The target is an antibiotic biosynthesis monooxygenase from a Deltaproteobacteria bacterium. Its site spans helical surface, a short stretch of strand and the neighbouring loops, and mixes hydrophobic side chains with charged and polar ones. The binder is an antibody Fv, numbered sequentially along each chain rather than by an antibody convention.

Target sequence: MALTKIIIERKIKPGMENEFKRLMQEVLSRAVHSDGFISGETLQSVDDPTLYVTISQWKDISFWNDWVNSTERKKRQEEYERILSEPTRILALRYE

Starting design: VH: EVQLQESGPSLVKPSQTLSLTCSVTGVSQGFYLRNWIRKFPGNKFEYMGYIYNPELIDYNPSLKSRISFTRDTSKNQFYLKLNSVTTEDTATYYCAIRNLDIWGAGTTVTVSS VL: DVVMTQSPVSLPVSLGDQASISCRSSQSLLDDDGNAYVHWFLQKPGQSPKLLIYKASKRQSGVPDRFSGSGSGTDFTFKISRVEAEDLGVYFCFQKTHEPPTFGGGTKLEIK

Predicted structure:
Amino acid sequence: MALTKIIIERKIKPGMENEFKRLMQEVLSRAVHSDGFISGETLQSVDDPTLYVTISQWKDISFWNDWVNSTERKKRQEEYERILSEPTRILALRYE
Amino acid sequence: EVQLQESGPSLVKPSQTLSLTCSVTGVSQGFYLRNWIRKFPGNKFEYMGYIYNPELIDYNPSLKSRISFTRDTSKNQFYLKLNSVTTEDTATYYCAIRNLDIWGAGTTVTVSS
Amino acid sequence: DVVMTQSPVSLPVSLGDQASISCRSSQSLLDDDGNAYVHWFLQKPGQSPKLLIYKASKRQSGVPDRFSGSGSGTDFTFKISRVEAEDLGVYFCFQKTHEPPTFGGGTKLEIK
């Protein structure tokens, strides 16, 4: 099993900050209980306040795949896409 | 290696507040689910609730009026306070992190006059 | 709250026997994707609980294959194919599909 780090970049439409924060809290409240979830945080870009980056850590990629492909997570992602200025970008990384 | 250790009093009088500390070592970040669980005499576990951050805390409804969780990420510690204890709160108290995959050894608390 | 009814309360065995433990929930534990979030823990004497099975049937890393879980909906079973001395202790089922998460009452696995 290989420790996996997930980086999610979301660029929100101007004025949608409160809706984004609500969605983020709802997703976080479910993600923290997922099997294999270790940690997670969301940070805002210093240079572009519409850019948010979520960094999470999972026991291995299979746990992330179970979460990201879950019905609840897919529903929340559809809600995110409605308030984004461009599609979500996701990087799944392992340590070398 | 990640390790958890509970600390606090082993004896508390009825009507007092029980305060426990969980110390976490072997983690590099403070962004993980922090749980409290207790085991009553007779092997009955009760999930007490969790704190992830100050905006994400949830308590078992059976305890919600009497319980609070806090954390200090700079010390890698998190805390339980249980108010107005009775003899029915006598239990072994465990802290655990993430999704209950890492547990402390437990600390036995007796509530007695 | 979801009630997890675990049976038997005590399970005396001889080493090498198969052991089987039942856990029944008061309501379905399936999520929208058909996953049952039922976990099985072992607490050996003097030790903290250890996760053995998650999602009803998946073995935690490092857990021997003599341990298995099965079930769906409301009925769940945990089995040890050949009991070893290190397996003695109290086994607990646990659900986290519904809040609050709840534990079964435990099954003590002990020598006859």

All structures here are computed, and every effect is drawn from comparing predicted interfaces, with nothing measured.

At the start, the heavy chain covers the target's Leu28, Val32, His33 and Ile38 and reaches its Lys59. The light chain meets the target's Asp35, Phe63, Asp66, Ser70 and Thr71. Each round mutates the working design, the best found so far, and is judged against it.

If heavy-chain Y50H and light-chain S61L are made, the binder is predicted to bind the target less well. Heavy-chain Tyr50, in CDR-H2, rests against the target's His33. Histidine keeps that contact, but heavy-chain Leu33 loses its own with the same residue. Light-chain position 61 makes no lasting contact in either form, so looser enclosure of the target histidine is a plausible cause. Both mutations are dropped.

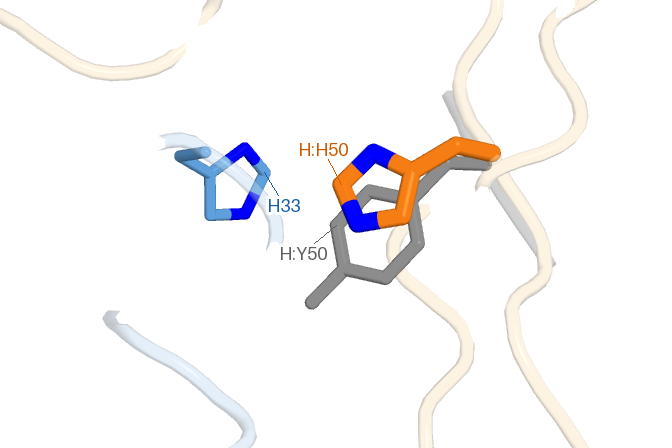
Heavy-chain Y50H beside the target's His33, with the old side chain gray, the new one orange and the target blue. Here and below, any dashes link polar atoms that lie close in one sampled model; a bond that most other predictions lack is treated as absent in the text.

In comparison to the working design, the binder carrying heavy-chain E55D and R98K shows a large predicted loss of affinity. Position 55, in CDR-H2, hydrogen-bonds to the target's Gln25 through its backbone, and the shorter acid preserves this. In CDR-H3, Arg98 lies against the target's Ile38, whereas lysine, with the same charge but no flat guanidinium group, finds no stable partner. Heavy-chain Leu33 also leaves the target's His33. The pair is discarded.

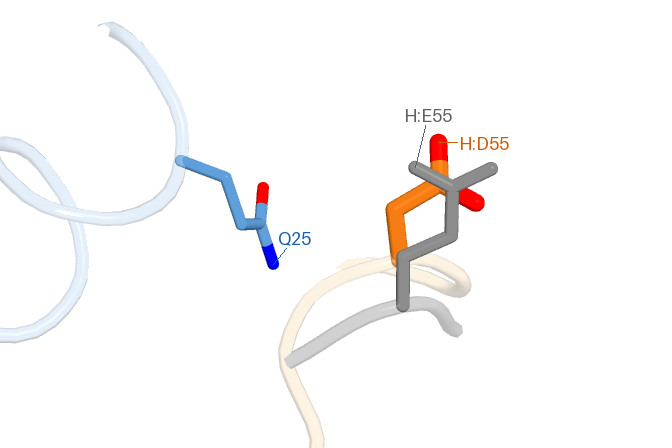
Heavy-chain E55D with the target's Gln25.

The variant with heavy-chain Y52F and E55D is modelled as about as good a binder as the working design. Phenylalanine gives up the hydrogen bond from Tyr52 to the backbone of the target's Gly40, but its ring stays against the target's Leu28 and Val32. Asp55 again keeps the backbone bond to the target's Gln25. The hydroxyl therefore seems dispensable, and the tolerance of E55D here points to R98K as the likelier liability in the previous round. The working design is unchanged.

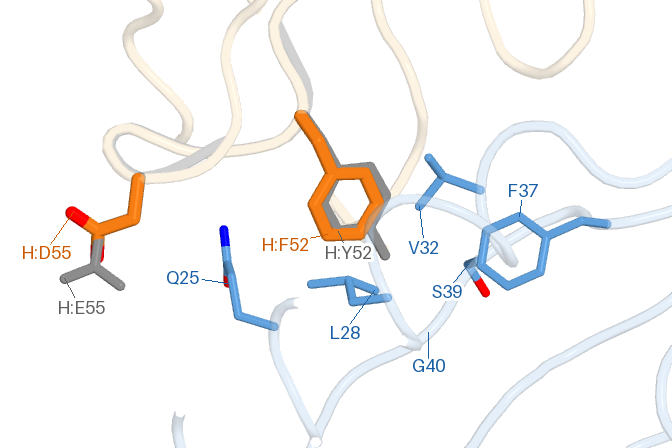
Heavy-chain Y52F and E55D with the target's Gln25, Leu28, Val32, Phe37, Ser39 and Gly40.

Light-chain D32E with D33W brings a steep fall in predicted affinity. In CDR-L1, Asp33 sits against the target's Ser70 and Thr71, hydrogen-bonding to both backbone and side chain of the threonine. The bulky tryptophan still touches Thr71 but bonds to the target's Glu72 instead, and Glu32 loses the faint contact that Asp32 has with Thr71. The salt bridges from light-chain Lys55 to the target's Asp66 and from light-chain Lys96 to its Asp35 also vanish, suggesting a wider displacement. Neither mutation is kept.

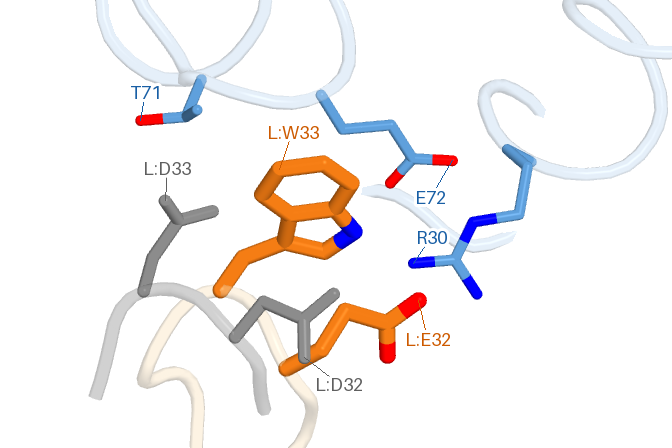
Light-chain D33W and D32E with the target's Arg30, Thr71 and Glu72, the old binder laid onto the new pose.

It would seem that light-chain D33I and Y54R leave predicted affinity much lower. Isoleucine can touch the target's Thr71, but its side chain cannot hydrogen-bond. Arginine, replacing a framework tyrosine, keeps the contacts with the target's Asp35 and Phe63 and adds a salt bridge to Asp35. However, the bridges made by light-chain Lys55 and Lys96 disappear again, and the new ion pair apparently cannot offset the losses. The variant is set aside.

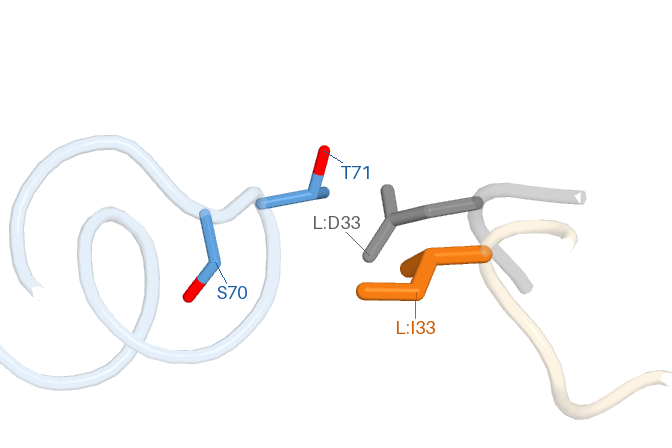
Light-chain D33I with the target's Ser70 and Thr71, the old binder laid onto the new pose.

With heavy-chain R98V and D101L, computed binding deteriorates sharply. Valine still reaches the target's Ile38, so contact there is not sufficient in itself. Leucine lies against the target's Lys59 but cannot replace the salt bridge from Asp101, probably leaving that charge poorly compensated. Heavy-chain Leu33 also loses the target's His33, and heavy-chain Glu55 its bond to the target's Gln25. The starting design stays in place.

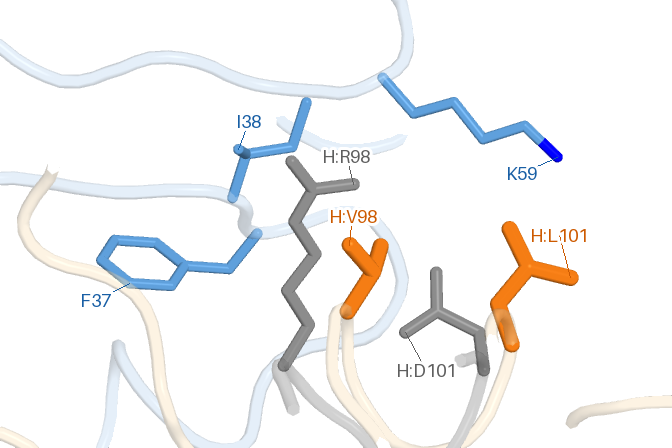
Heavy-chain R98V and D101L with the target's Phe37, Ile38 and Lys59.

If heavy-chain Y50T and light-chain Y54F are made, the binder is expected to bind far more weakly. The first removes the ring beside the target's His33, and the second takes the hydroxyl from the ring beside its Asp35 and Phe63. The variant cannot be placed reliably on the target, so there are no new contacts to explain the result. Both tyrosines stay.

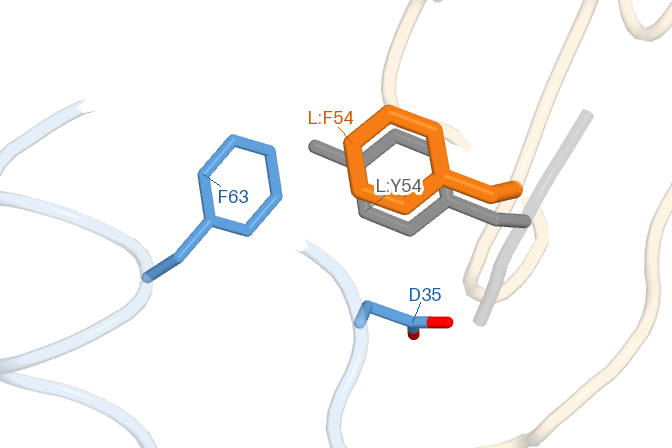
Light-chain Y54F with the target's Asp35 and Phe63.

Compared with the working design, the binder carrying heavy-chain Y52F and light-chain K96Y shows a predicted gain in affinity. Phe52 again forgoes the bond to the target's Gly40, and now touches its Phe37 as well as Leu28 and Val32. In CDR-L3, Lys96 has a salt bridge to the target's Asp35 and a bond to the backbone of its His33. Tyrosine exchanges these for a hydrogen bond and close packing with Asp35.

Heavy-chain Asn99 rearranges too, moving its bonds from the backbone of the target's Val32 and Ser34 to the His33 backbone and Asp35. Well-placed neutral donors may suit this aspartate better than a flexible lysine. Since Y52F made little difference alongside E55D, K96Y is the likelier contributor, though it is not tested alone. Both mutations enter the working design.

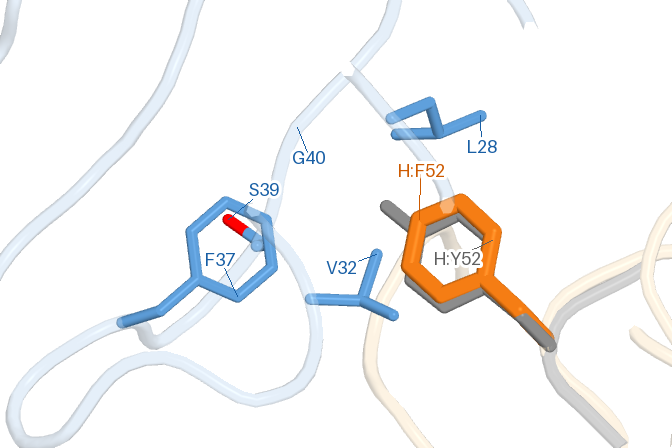
Heavy-chain Y52F with the target's Leu28, Val32, Phe37, Ser39 and Gly40.

The variant with heavy-chain F31N and R98H is predicted to be a better binder than the working design. In CDR-H1, Phe31 by now lies against the target's Gly40 and Glu41, with a backbone-to-backbone hydrogen bond to the glycine. Asparagine keeps the bond and sheds the packing, which suggests that this strand edge needs no aromatic ring. His98 stays against the target's Ile38, perhaps offering a flat face as arginine does. The contacts do not clearly explain the gain, and both mutations are carried forward.

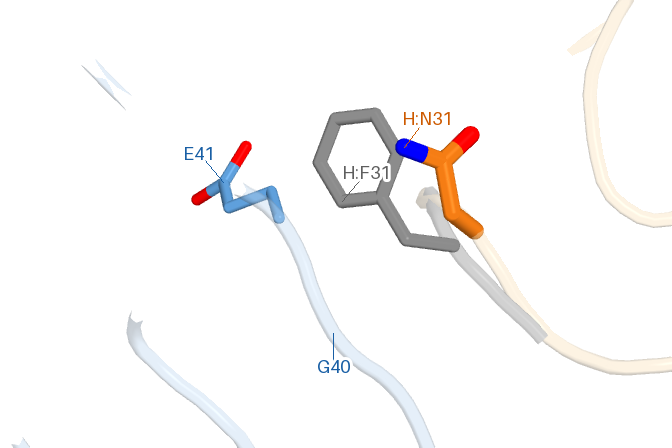
Heavy-chain F31N with the target's Gly40 and Glu41.

Heavy-chain Q29P and D58G, together with light-chain Y37H and Q60E, yield a rise in predicted affinity. Neither heavy-chain position holds a contact before or after, and light-chain position 37 only grazes the target's Asp35 in either form. In CDR-L2, Gln60 merely brushes the target's Lys59, whereas glutamate forms a salt bridge with it. Light-chain Asp33 also regains contact with the target's Ser70. The added charge pairing is the most visible explanation, although the other mutations could act through loop shape. All four join the working design.

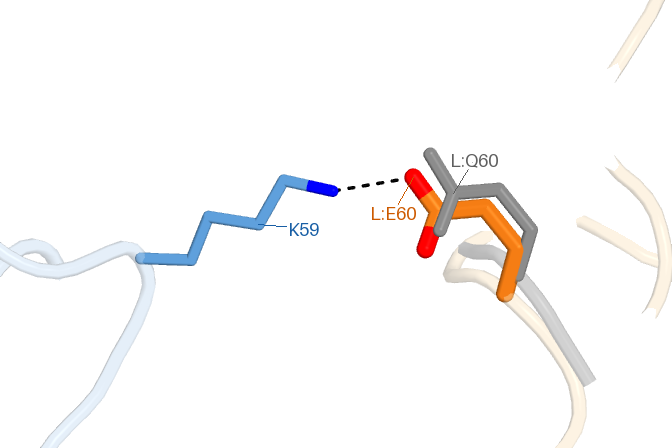
Light-chain Q60E with the target's Lys59.

It appears that heavy-chain L56K and light-chain D32S leave modelled affinity lower. Leu56, in CDR-H2, covers the target's Leu28, Ser29 and Val32, but lysine retains only Ser29, as might be expected of a charged group at a hydrophobic patch. The neighbouring Glu55 loses its bond to the target's Gln25. Light-chain Ser32 makes only glancing contact with the target's Thr71, against which Asp32 has settled. Heavy-chain Tyr32 newly touches the target's Ser39, but the variant is dropped.

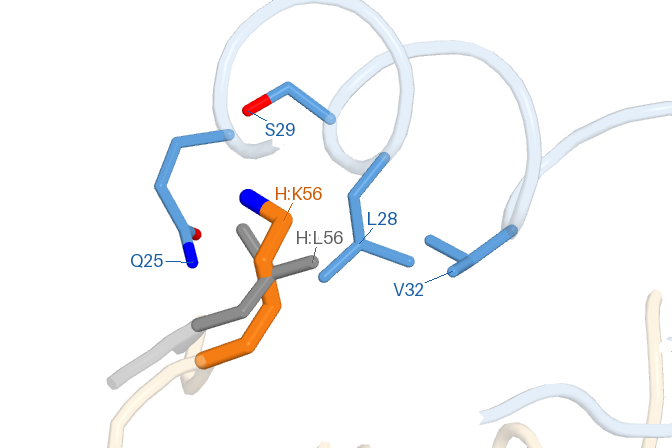
Heavy-chain L56K with the target's Gln25, Leu28, Ser29 and Val32.

With heavy-chain L56R and light-chain Y96E, predicted binding falls far below that of the working design. Arginine reaches the target's Leu28 and Ser29 but, like lysine, misses Val32, and the bond to its Gln25 is again lost. Glu96 replaces a hydrogen-bond donor with a negative charge close to the target's Asp35. The likely repulsion may explain the size of the loss, despite a new salt bridge from light-chain Lys55 to that aspartate. Neither mutation is retained.

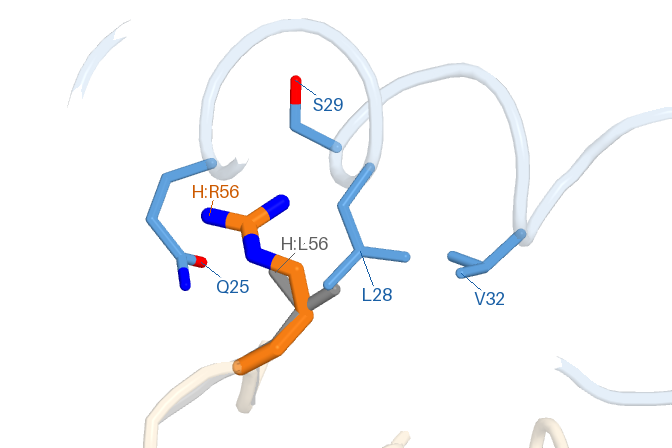
Heavy-chain L56R with the target's Gln25, Leu28, Ser29 and Val32.

If heavy-chain Y50L and F52Y are combined with light-chain D33E and Y96A, the binder is predicted to bind much less well. Tyr52 restores its bond to the target's Gly40, and light-chain Glu33 preserves the aspartate's contacts with the target's Ser70 and Thr71. In contrast, Leu50 scarcely reaches the target's His33, and Ala96 is too short to meet its Asp35. Heavy-chain Asn31, Leu33 and Asn99 also lose their hold on the target's Gly40, His33 and Asp35, respectively. The two lost rings are the likeliest cause, and the set is discarded.

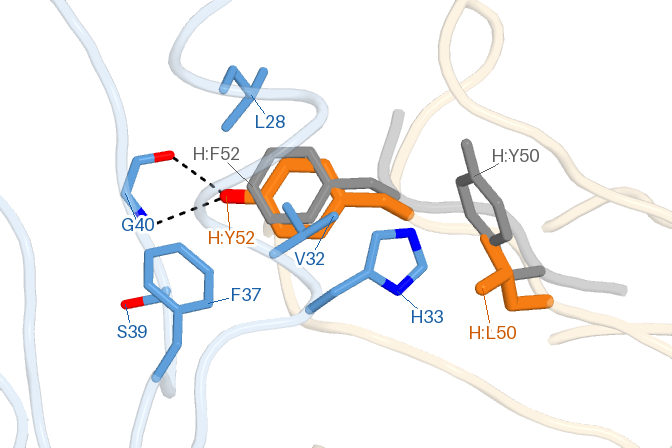
Heavy-chain F52Y and Y50L with the target's Leu28, Val32, His33, Phe37, Ser39 and Gly40.

In comparison to the working design, the binder carrying heavy-chain L33N and E55Q shows essentially no change in predicted affinity. Asn33 keeps the leucine's contact with the target's Val32 but not with its His33. That contact, also lost in several weaker variants, may thus have been a symptom of their problems more than a cause. Gln55 keeps the backbone bond to the target's Gln25, which seems to need no charge. The working design stands.

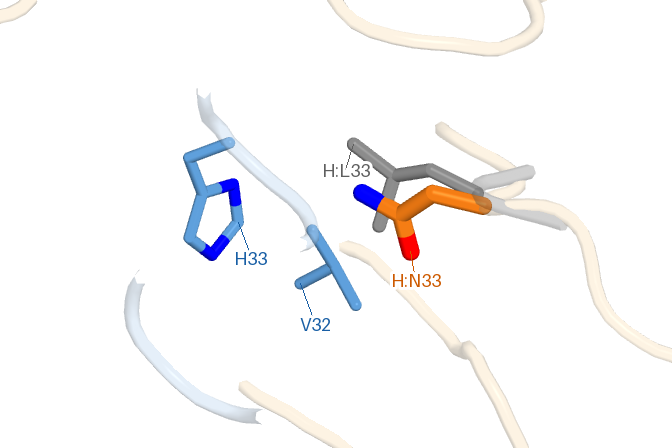
Heavy-chain L33N with the target's Val32 and His33.

The variant with heavy-chain N31R, L33Y and H98Y and light-chain Y96L is modelled as a far poorer binder. Larger side chains replace those facing the target's Gly40, Val32, His33 and Ile38, while leucine removes a donor to its Asp35. Crowding is conceivable, but no dependable binding geometry emerges to show which mutation matters. None is kept.

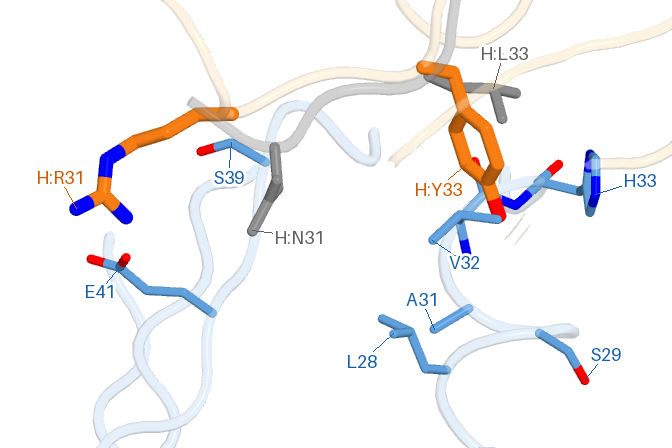
Heavy-chain N31R and L33Y with the target's Leu28, Ser29, Ala31, Val32, His33, Ser39 and Glu41, the variant laid onto the earlier design's pose.

Light-chain D32L, D33L, K55H and Y96H together give a large drop in predicted affinity. Both leucines leave the target's Thr71, with Leu33 lying against its Asp66 and Ser70 without hydrogen bonds. His55 trades the salt bridge to the target's Asp66 for contacts with its Asp35 and Phe63. His96 still bonds to Asp35 but lacks the tyrosine's packing, and heavy-chain Asn99 and light-chain Tyr54 both lose that aspartate. Stripping polar partners from Thr71 and Asp66 probably contributes, and the variant is set aside.

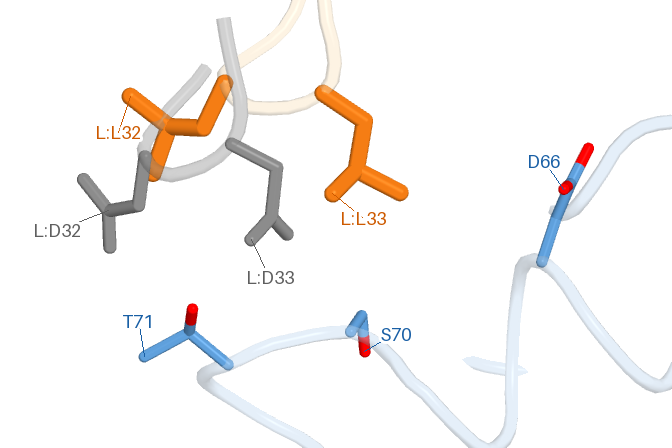
Light-chain D33L and D32L with the target's Asp66, Ser70 and Thr71.

The best design overall carries heavy-chain Q29P, F31N, Y52F, D58G and R98H with light-chain Y37H, Q60E and K96Y. It is predicted to bind far better than the starting design, and its interface is modelled with confidence.

Final design: VH: EVQLQESGPSLVKPSQTLSLTCSVTGVSPGNYLRNWIRKFPGNKFEYMGYIFNPELIGYNPSLKSRISFTRDTSKNQFYLKLNSVTTEDTATYYCAIHNLDIWGAGTTVTVSS VL: DVVMTQSPVSLPVSLGDQASISCRSSQSLLDDDGNAHVHWFLQKPGQSPKLLIYKASKRESGVPDRFSGSGSGTDFTFKISRVEAEDLGVYFCFQYTHEPPTFGGGTKLEIK

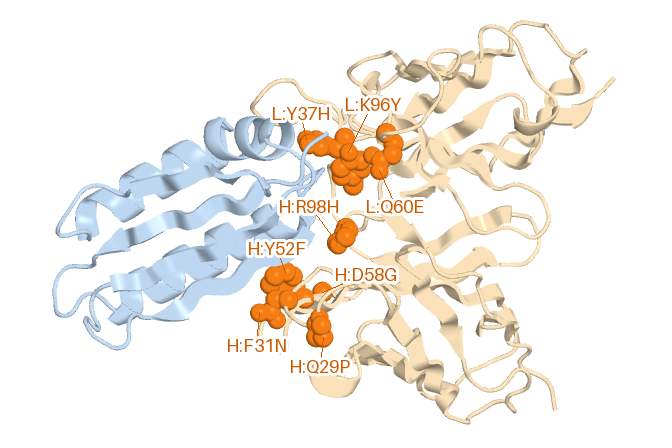
The whole final complex, with the target pale blue, the binder pale orange and the side chains that differ from the start as orange spheres.

The predictions favor hydrophobic cover for the target's Leu28, Val32 and Phe37, supplied by heavy-chain Phe52 and Leu56, and a tyrosine at heavy-chain 50 against its His33. They favor histidine at heavy-chain 98 beside the target's Ile38. Heavy-chain 31 and 55 bond through their backbones and accept neutral amide side chains, as does heavy-chain 33.

On the polar side, the favored partners for the target's Asp35 are light-chain Tyr96 and heavy-chain Asn99, with light-chain Tyr54 alongside. Its Lys59 is best met by acids at heavy-chain 101 and light-chain 60, its Asp66 by light-chain Lys55, and its Thr71 by a small hydrogen-bond acceptor, light-chain Asp33. Although the mutations are only tested in combination, the predictions argue against positive charge at heavy-chain 56, negative charge or short side chains at light-chain 96, smaller residues at heavy-chain 50, and hydrophobic replacements for light-chain Asp33 or heavy-chain Asp101.